# Minibinder variants against Neisseria HigA

The target is the addiction module antidote protein of the HigA family from Neisseria.

Target sequence: MKMHNPAHPGLVLKEYINGASITDIAKRLGVSRVALSRIVNAQSSITPEMAVRLSQLLNTSPDFWLNMQAGYDLWQIRQRKTFDIAPLFPEPPLSSMQTGARA

Starting binder sequence: SDEEQAIFLSRRRFMLRHLKQMKKLVKKKGSVNATLIVTQFFAFLKRMAPHIPEKKVKEFADYLNDVAAKNDRVDLELFEEMESKLVSLTE

All structures and binding effects described here are computed predictions, not measurements.

## The central helix and the surface around target Phe64

Step 1 applies Thr39Tyr + Lys46Met to helix 2 of the starting binder, which is the first template. Thr39 lies against target Met3, Ala7 and Met68 and hydrogen-bonds to the Ala7 backbone, while Lys46 touches target Met1 and Asn67. The pair is predicted to be very harmful and is dropped. The binder shifts, Tyr39 meets target Met1, Met3, Asn67 and Met68 without the backbone bond, and Met46 has no lasting contact. The ring may be too large for the threonine's site, though neither change is tested alone.

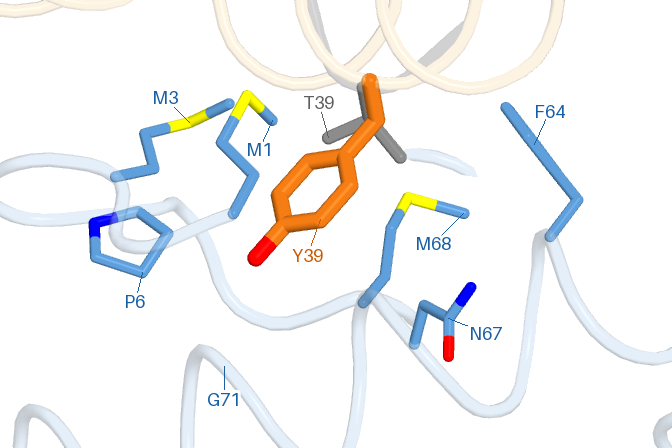
Thr39Tyr near target Met3, Asn67 and Met68, with the old binder laid onto the new pose, the old side chain gray, the new one orange and target residues blue. Throughout, dashed lines are the polar contacts of just the one model drawn; the text follows the consensus of the predictions, so the two can differ.

Step 2 is His18Asp + Phe42Asn. His18, on helix 1, hydrogen-bonds to target Tyr16 and touches Thr60 and Phe64; binder Phe42 covers target Met1, Lys2 and Met3. The combination is predicted to be beneficial and becomes the template. Asp18 hydrogen-bonds to the backbone and side chain of target Ser61 and still touches Phe64, while Asn42 keeps only target Met3. A carboxylate suits a backbone amide and a serine hydroxyl, which may explain the pair's gain.

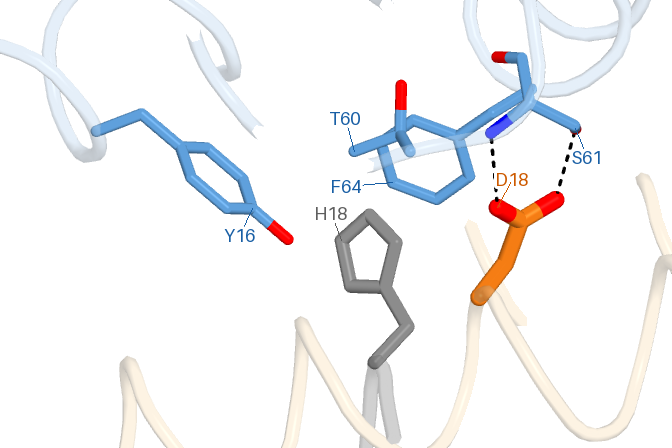
His18Asp among target Tyr16, Thr60, Ser61 and Phe64.

In step 3, Lys29Thr replaces a helix 1 lysine that forms a salt bridge with target Glu15. The predicted effect is strongly deleterious, so Lys29 stays. The variant cannot be placed reliably on the target, which leaves no contacts to show whether the salt bridge is the reason.

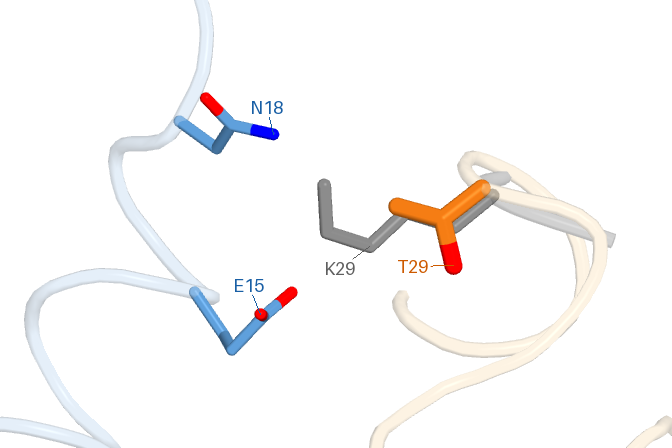
Lys29Thr beside target Glu15 and Asn18.

Step 4, Phe44Leu, changes a helix 2 residue resting on target Phe64. It is predicted to be very helpful and enters the template. Leu44 still meets Phe64, and binder Arg17, Gln40 and Lys46 gain packing against target Asn59, Tyr16 and Asn67, respectively, while some contacts with target Met3 and Pro6 go. The smaller hydrophobic side chain may let the helices settle better around Phe64.

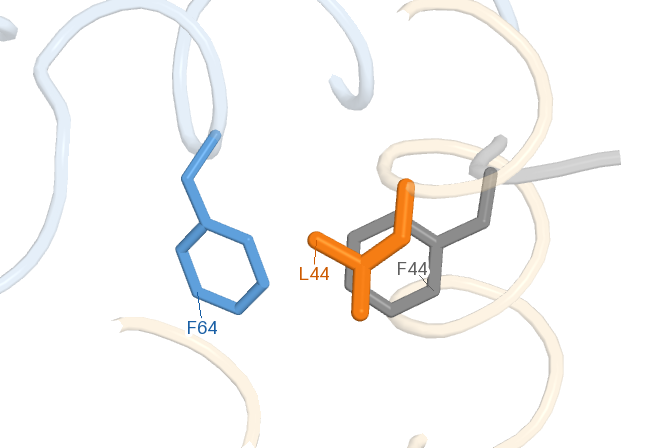
Phe44Leu next to target Phe64.

Step 5 combines Asp18Asn + Met22Tyr. Both old residues touch target Phe64, and Asp18 also holds the hydrogen bonds to target Ser61. This pair is predicted to be very harmful and is not kept. No reliable binding arrangement emerges, so the loss of the charge and crowding by the tyrosine are only possible explanations.

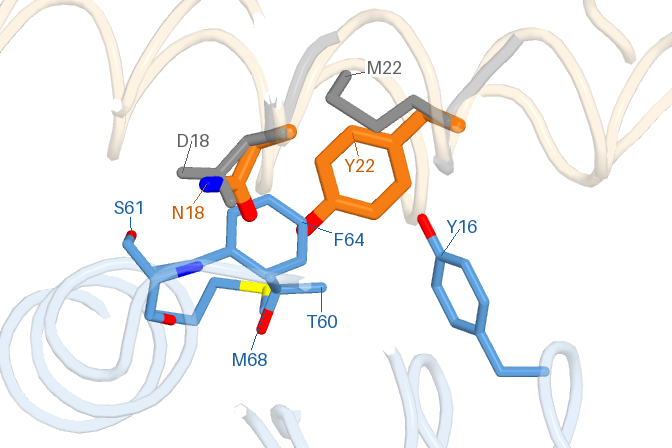
Asp18Asn + Met22Tyr, laid onto the earlier design's pose, with target Tyr16, Ser61, Phe64 and Met68.

## The rim of the interface

Step 6 makes the change Lys46Ser, where the lysine leans on target Asn67. The prediction is neutral, and the template is unchanged. Ser46 has no persistent partner, so the lysine's contact looks dispensable. That points to Tyr39 as the likelier problem in step 1.

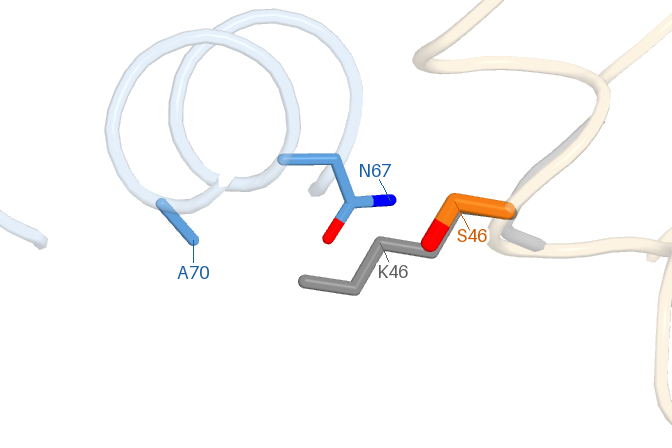
Lys46Ser near target Asn67 and Ala70.

Step 7 is Gln21Met + Arg47Tyr. Gln21 lies along the target loop at Asn59 and Thr60, and Arg47 contacts target Asp63. Together the changes are predicted to be harmless, but they are not carried forward. Met21 retains the Thr60 contact, and Tyr47 touches and hydrogen-bonds to Asp63. Similar coverage of the target may explain the tolerance.

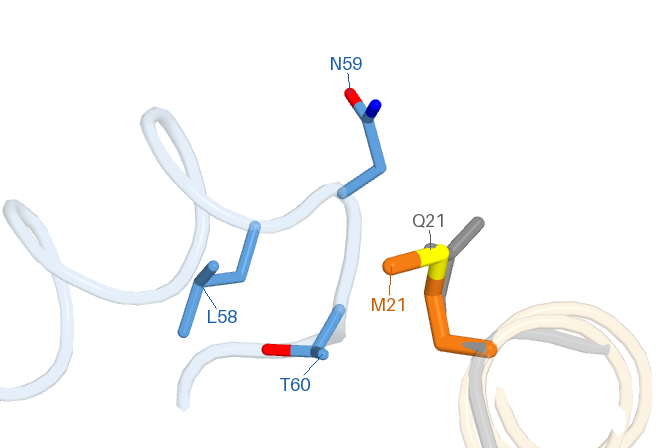
Gln21Met beside target Leu58, Asn59 and Thr60.

In step 8, Leu25Tyr + Lys46Thr replaces a leucine set against target Glu15 and Tyr16, along with the lysine next to target Asn67. The variant is predicted to be deleterious and is set aside. Tyr25 keeps the leucine's partners and hydrogen-bonds to Glu15, binder Lys29 loses its salt bridge there, and Thr46 only grazes Asn67. Since position 46 tolerates serine, the bulky tyrosine is the likelier cause.

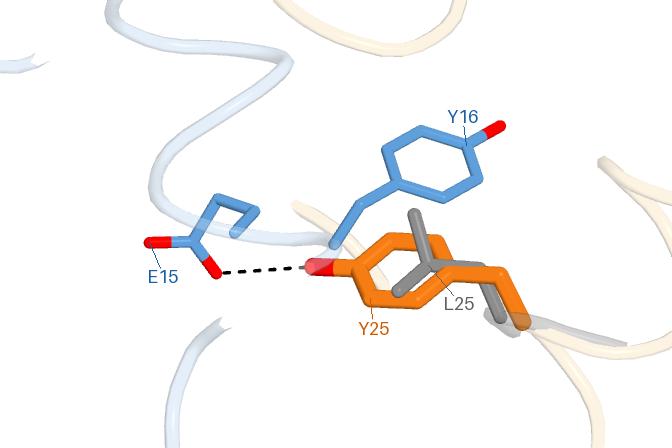
Leu25Tyr with target Glu15 and Tyr16.

Step 9 tries Phe14Tyr + Pro50Gln. Phe14 touches target Ser61, whereas binder Pro50 has no regular contact with the target. The predicted effect is neutral, and neither change is retained. Tyr14 touches Ser61 as before and Gln50 finds no partner, so the new polar groups seem to add little.

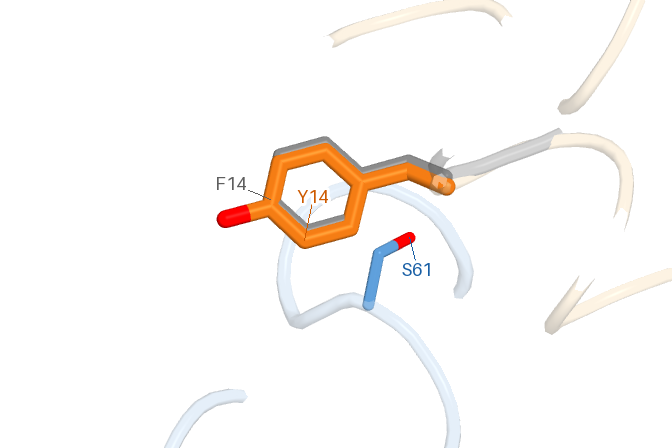
Phe14Tyr next to target Ser61.

Lys28Thr, in step 10, alters a helix 1 residue that just brushes target Asn18. It is predicted to be harmless, leaving the template as it is. Thr28 makes no sustained contact, consistent with a position that contributes little to the interface.

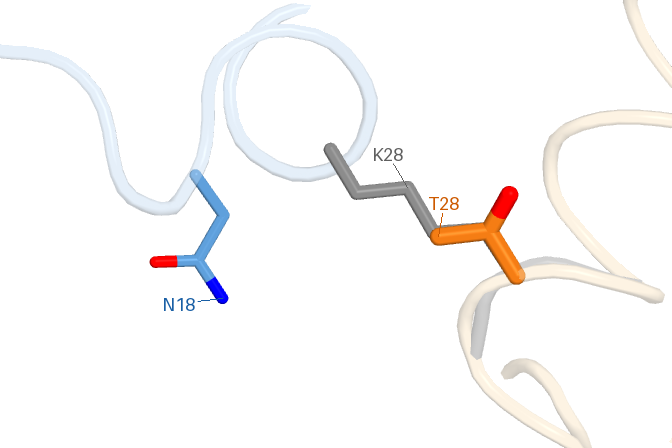
Lys28Thr near target Asn18.

Step 11 pairs Gln21His + Thr35Ile. Gln21 contacts target Asn59 and Thr60, and binder Thr35 skims target His4, Asn5 and Ala7. The changes are predicted to be harmful and are dropped. His21 hydrogen-bonds to the Asn59 backbone but leaves Thr60, and Ile35 sits against Ala7. These contacts do not clearly explain the loss.

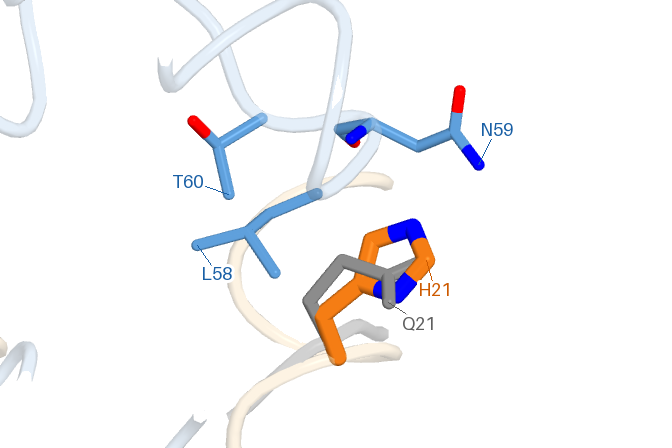
Gln21His beside target Leu58, Asn59 and Thr60.

## The target's helices and N-terminal segment

Step 12 is Gln40Met. The glutamine sits among target Val12, Tyr16, Phe64 and Met68 and hydrogen-bonds to Tyr16. The change is predicted to be neutral, and Gln40 remains. Met40 keeps Val12, Tyr16 and Phe64 without the hydrogen bond, and binder Asn65 loses its bond to the target Lys2 backbone. Filling this largely hydrophobic site may matter more than making a polar contact in it.

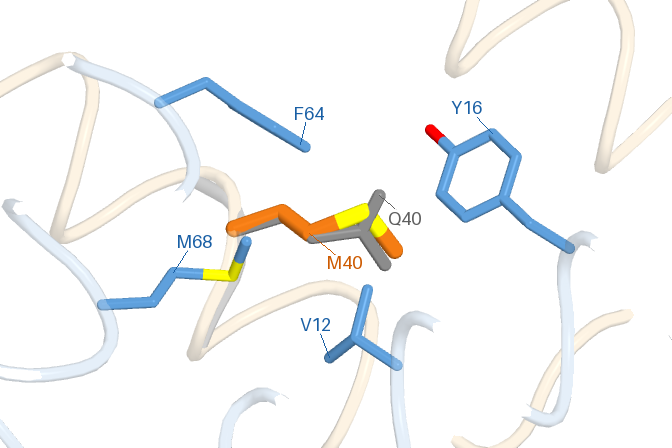
Gln40Met among target Val12, Tyr16, Phe64 and Met68.

In step 13, Asp18Gln + Lys29Arg changes the aspartate bonded to target Ser61 and the lysine paired with target Glu15. The prediction is strongly deleterious, and the template stands. Arg29 preserves the salt bridge and adds a bond to the Glu15 backbone, but Gln18 touches only target Phe64. Binder Gln21 also trades its packing on target Asn59 and Thr60 for a bond to the Leu58 backbone. Together with step 5, this suggests that Asp18 matters, although it is not changed alone in either.

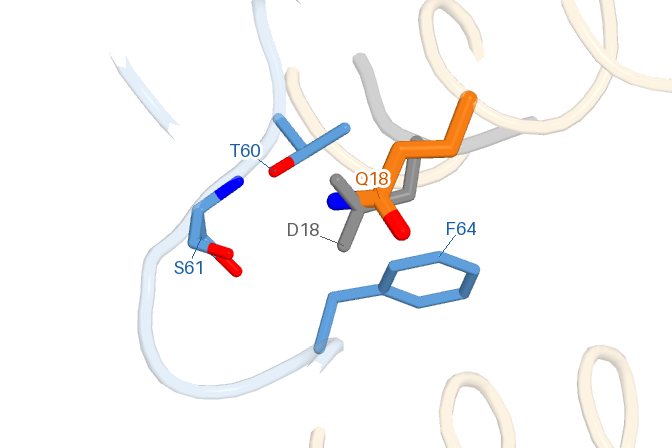
Asp18Gln with target Thr60, Ser61 and Phe64.

Step 14, Asn65His, concerns a helix 3 residue that touches target His4 and hydrogen-bonds to the backbone of Lys2 and His4. It is predicted to be harmless but is not adopted. His65 rests on His4 without those bonds, so either they contribute little or the ring's packing compensates.

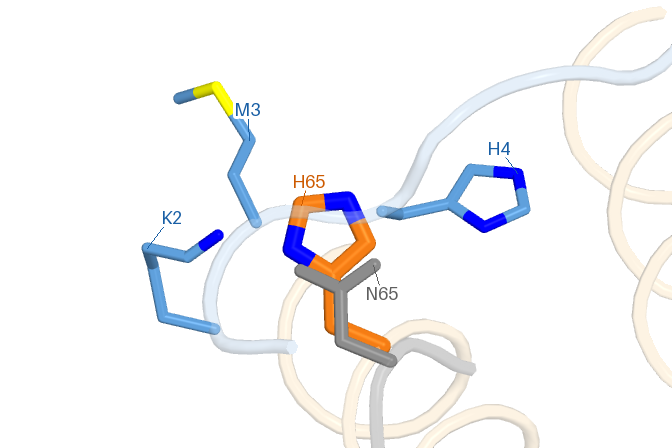
Asn65His near target Lys2, Met3 and His4.

Step 15 applies Phe14Asp + Asn42Phe. Phe14 lies against target Ser61, and in this template Asn42 has no stable target contact. The pair is predicted to be helpful and becomes the template. Asp14 still touches Ser61, the restored Phe42 covers target Lys2 and Met3, and binder Val38 and Thr39 regain Met3. Better burial of that methionine is a plausible reason, but Asp14 may also contribute.

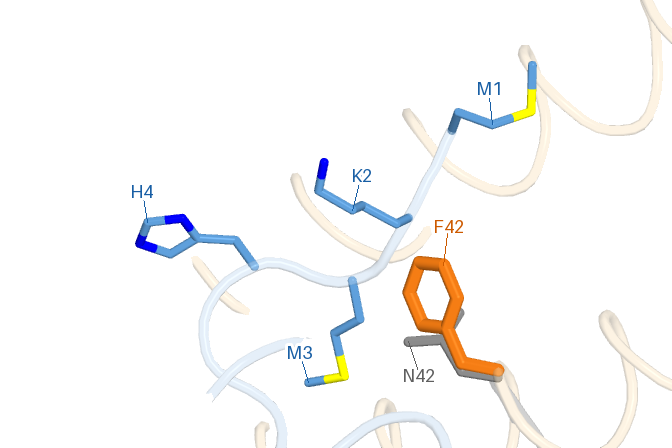
Asn42Phe alongside target Met1, Lys2, Met3 and His4.

Step 16 is Lys29Asp + Glu54Lys. Lys29 forms the salt bridge with target Glu15, while Glu54, on binder helix 3, has no consistent target partner. The predicted effect is neutral, and the template is kept. Asp29 puts a negative charge near Glu15, and Lys54 gains no contact. The salt bridge thus appears dispensable here, and the contacts leave the large loss in step 3 unexplained.

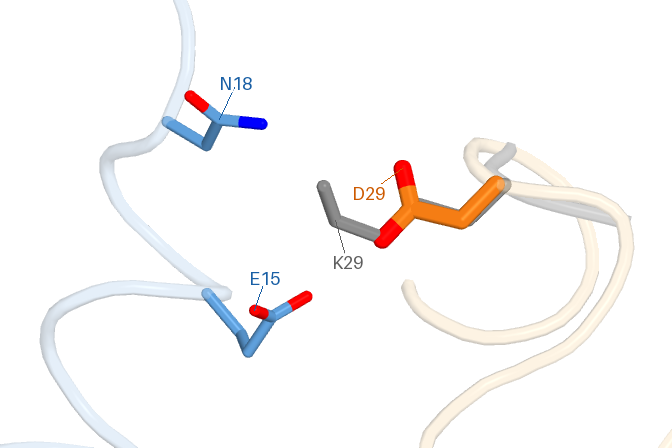
Lys29Asp beside target Glu15 and Asn18.

## The interface as a whole

The best design is the template from step 15. It differs from the start by Phe14Asp + His18Asp + Phe44Leu, a combination predicted to be strongly beneficial, and its interface is modelled with confidence.

Final binder sequence: SDEEQAIFLSRRRDMLRDLKQMKKLVKKKGSVNATLIVTQFFALLKRMAPHIPEKKVKEFADYLNDVAAKNDRVDLELFEEMESKLVSLTE

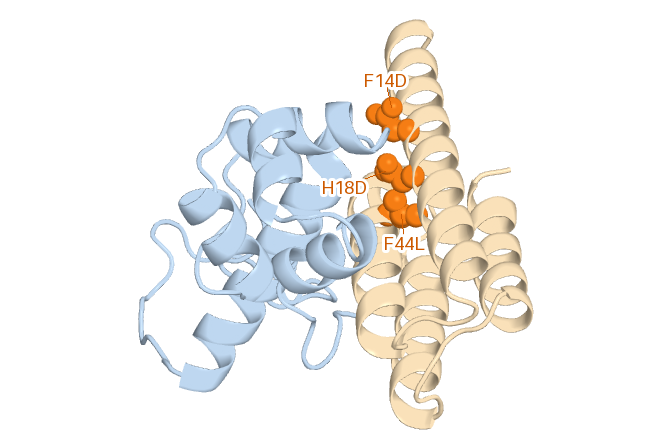
The whole final complex, with the target pale blue, the binder pale orange and the side chains that differ from the start as orange spheres.

The predictions favor a binder that surrounds target Phe64 with hydrophobic side chains of modest size: Met22, Ala43 and especially Leu44, where leucine does much better than phenylalanine. Nearby, binder position 40 accepts glutamine or methionine. Evidence from paired changes favors aspartate at 18 to bond with target Ser61, threonine at 39 to reach the target Ala7 backbone, and leucine at 25 against target Glu15 and Tyr16. It also favors phenylalanine at 42 over target Met3, at least alongside binder Asp14.

Binder positions 28, 46 and 65 tolerate the single changes tried, so a contact in the model is not always a requirement. The predictions argue against threonine at 29, although a positive charge there does not appear essential. Less certainly, because the changes come in pairs, they disfavor amide side chains at 18, tyrosine at 22, 25 or 39, and histidine at 21 combined with isoleucine at 35.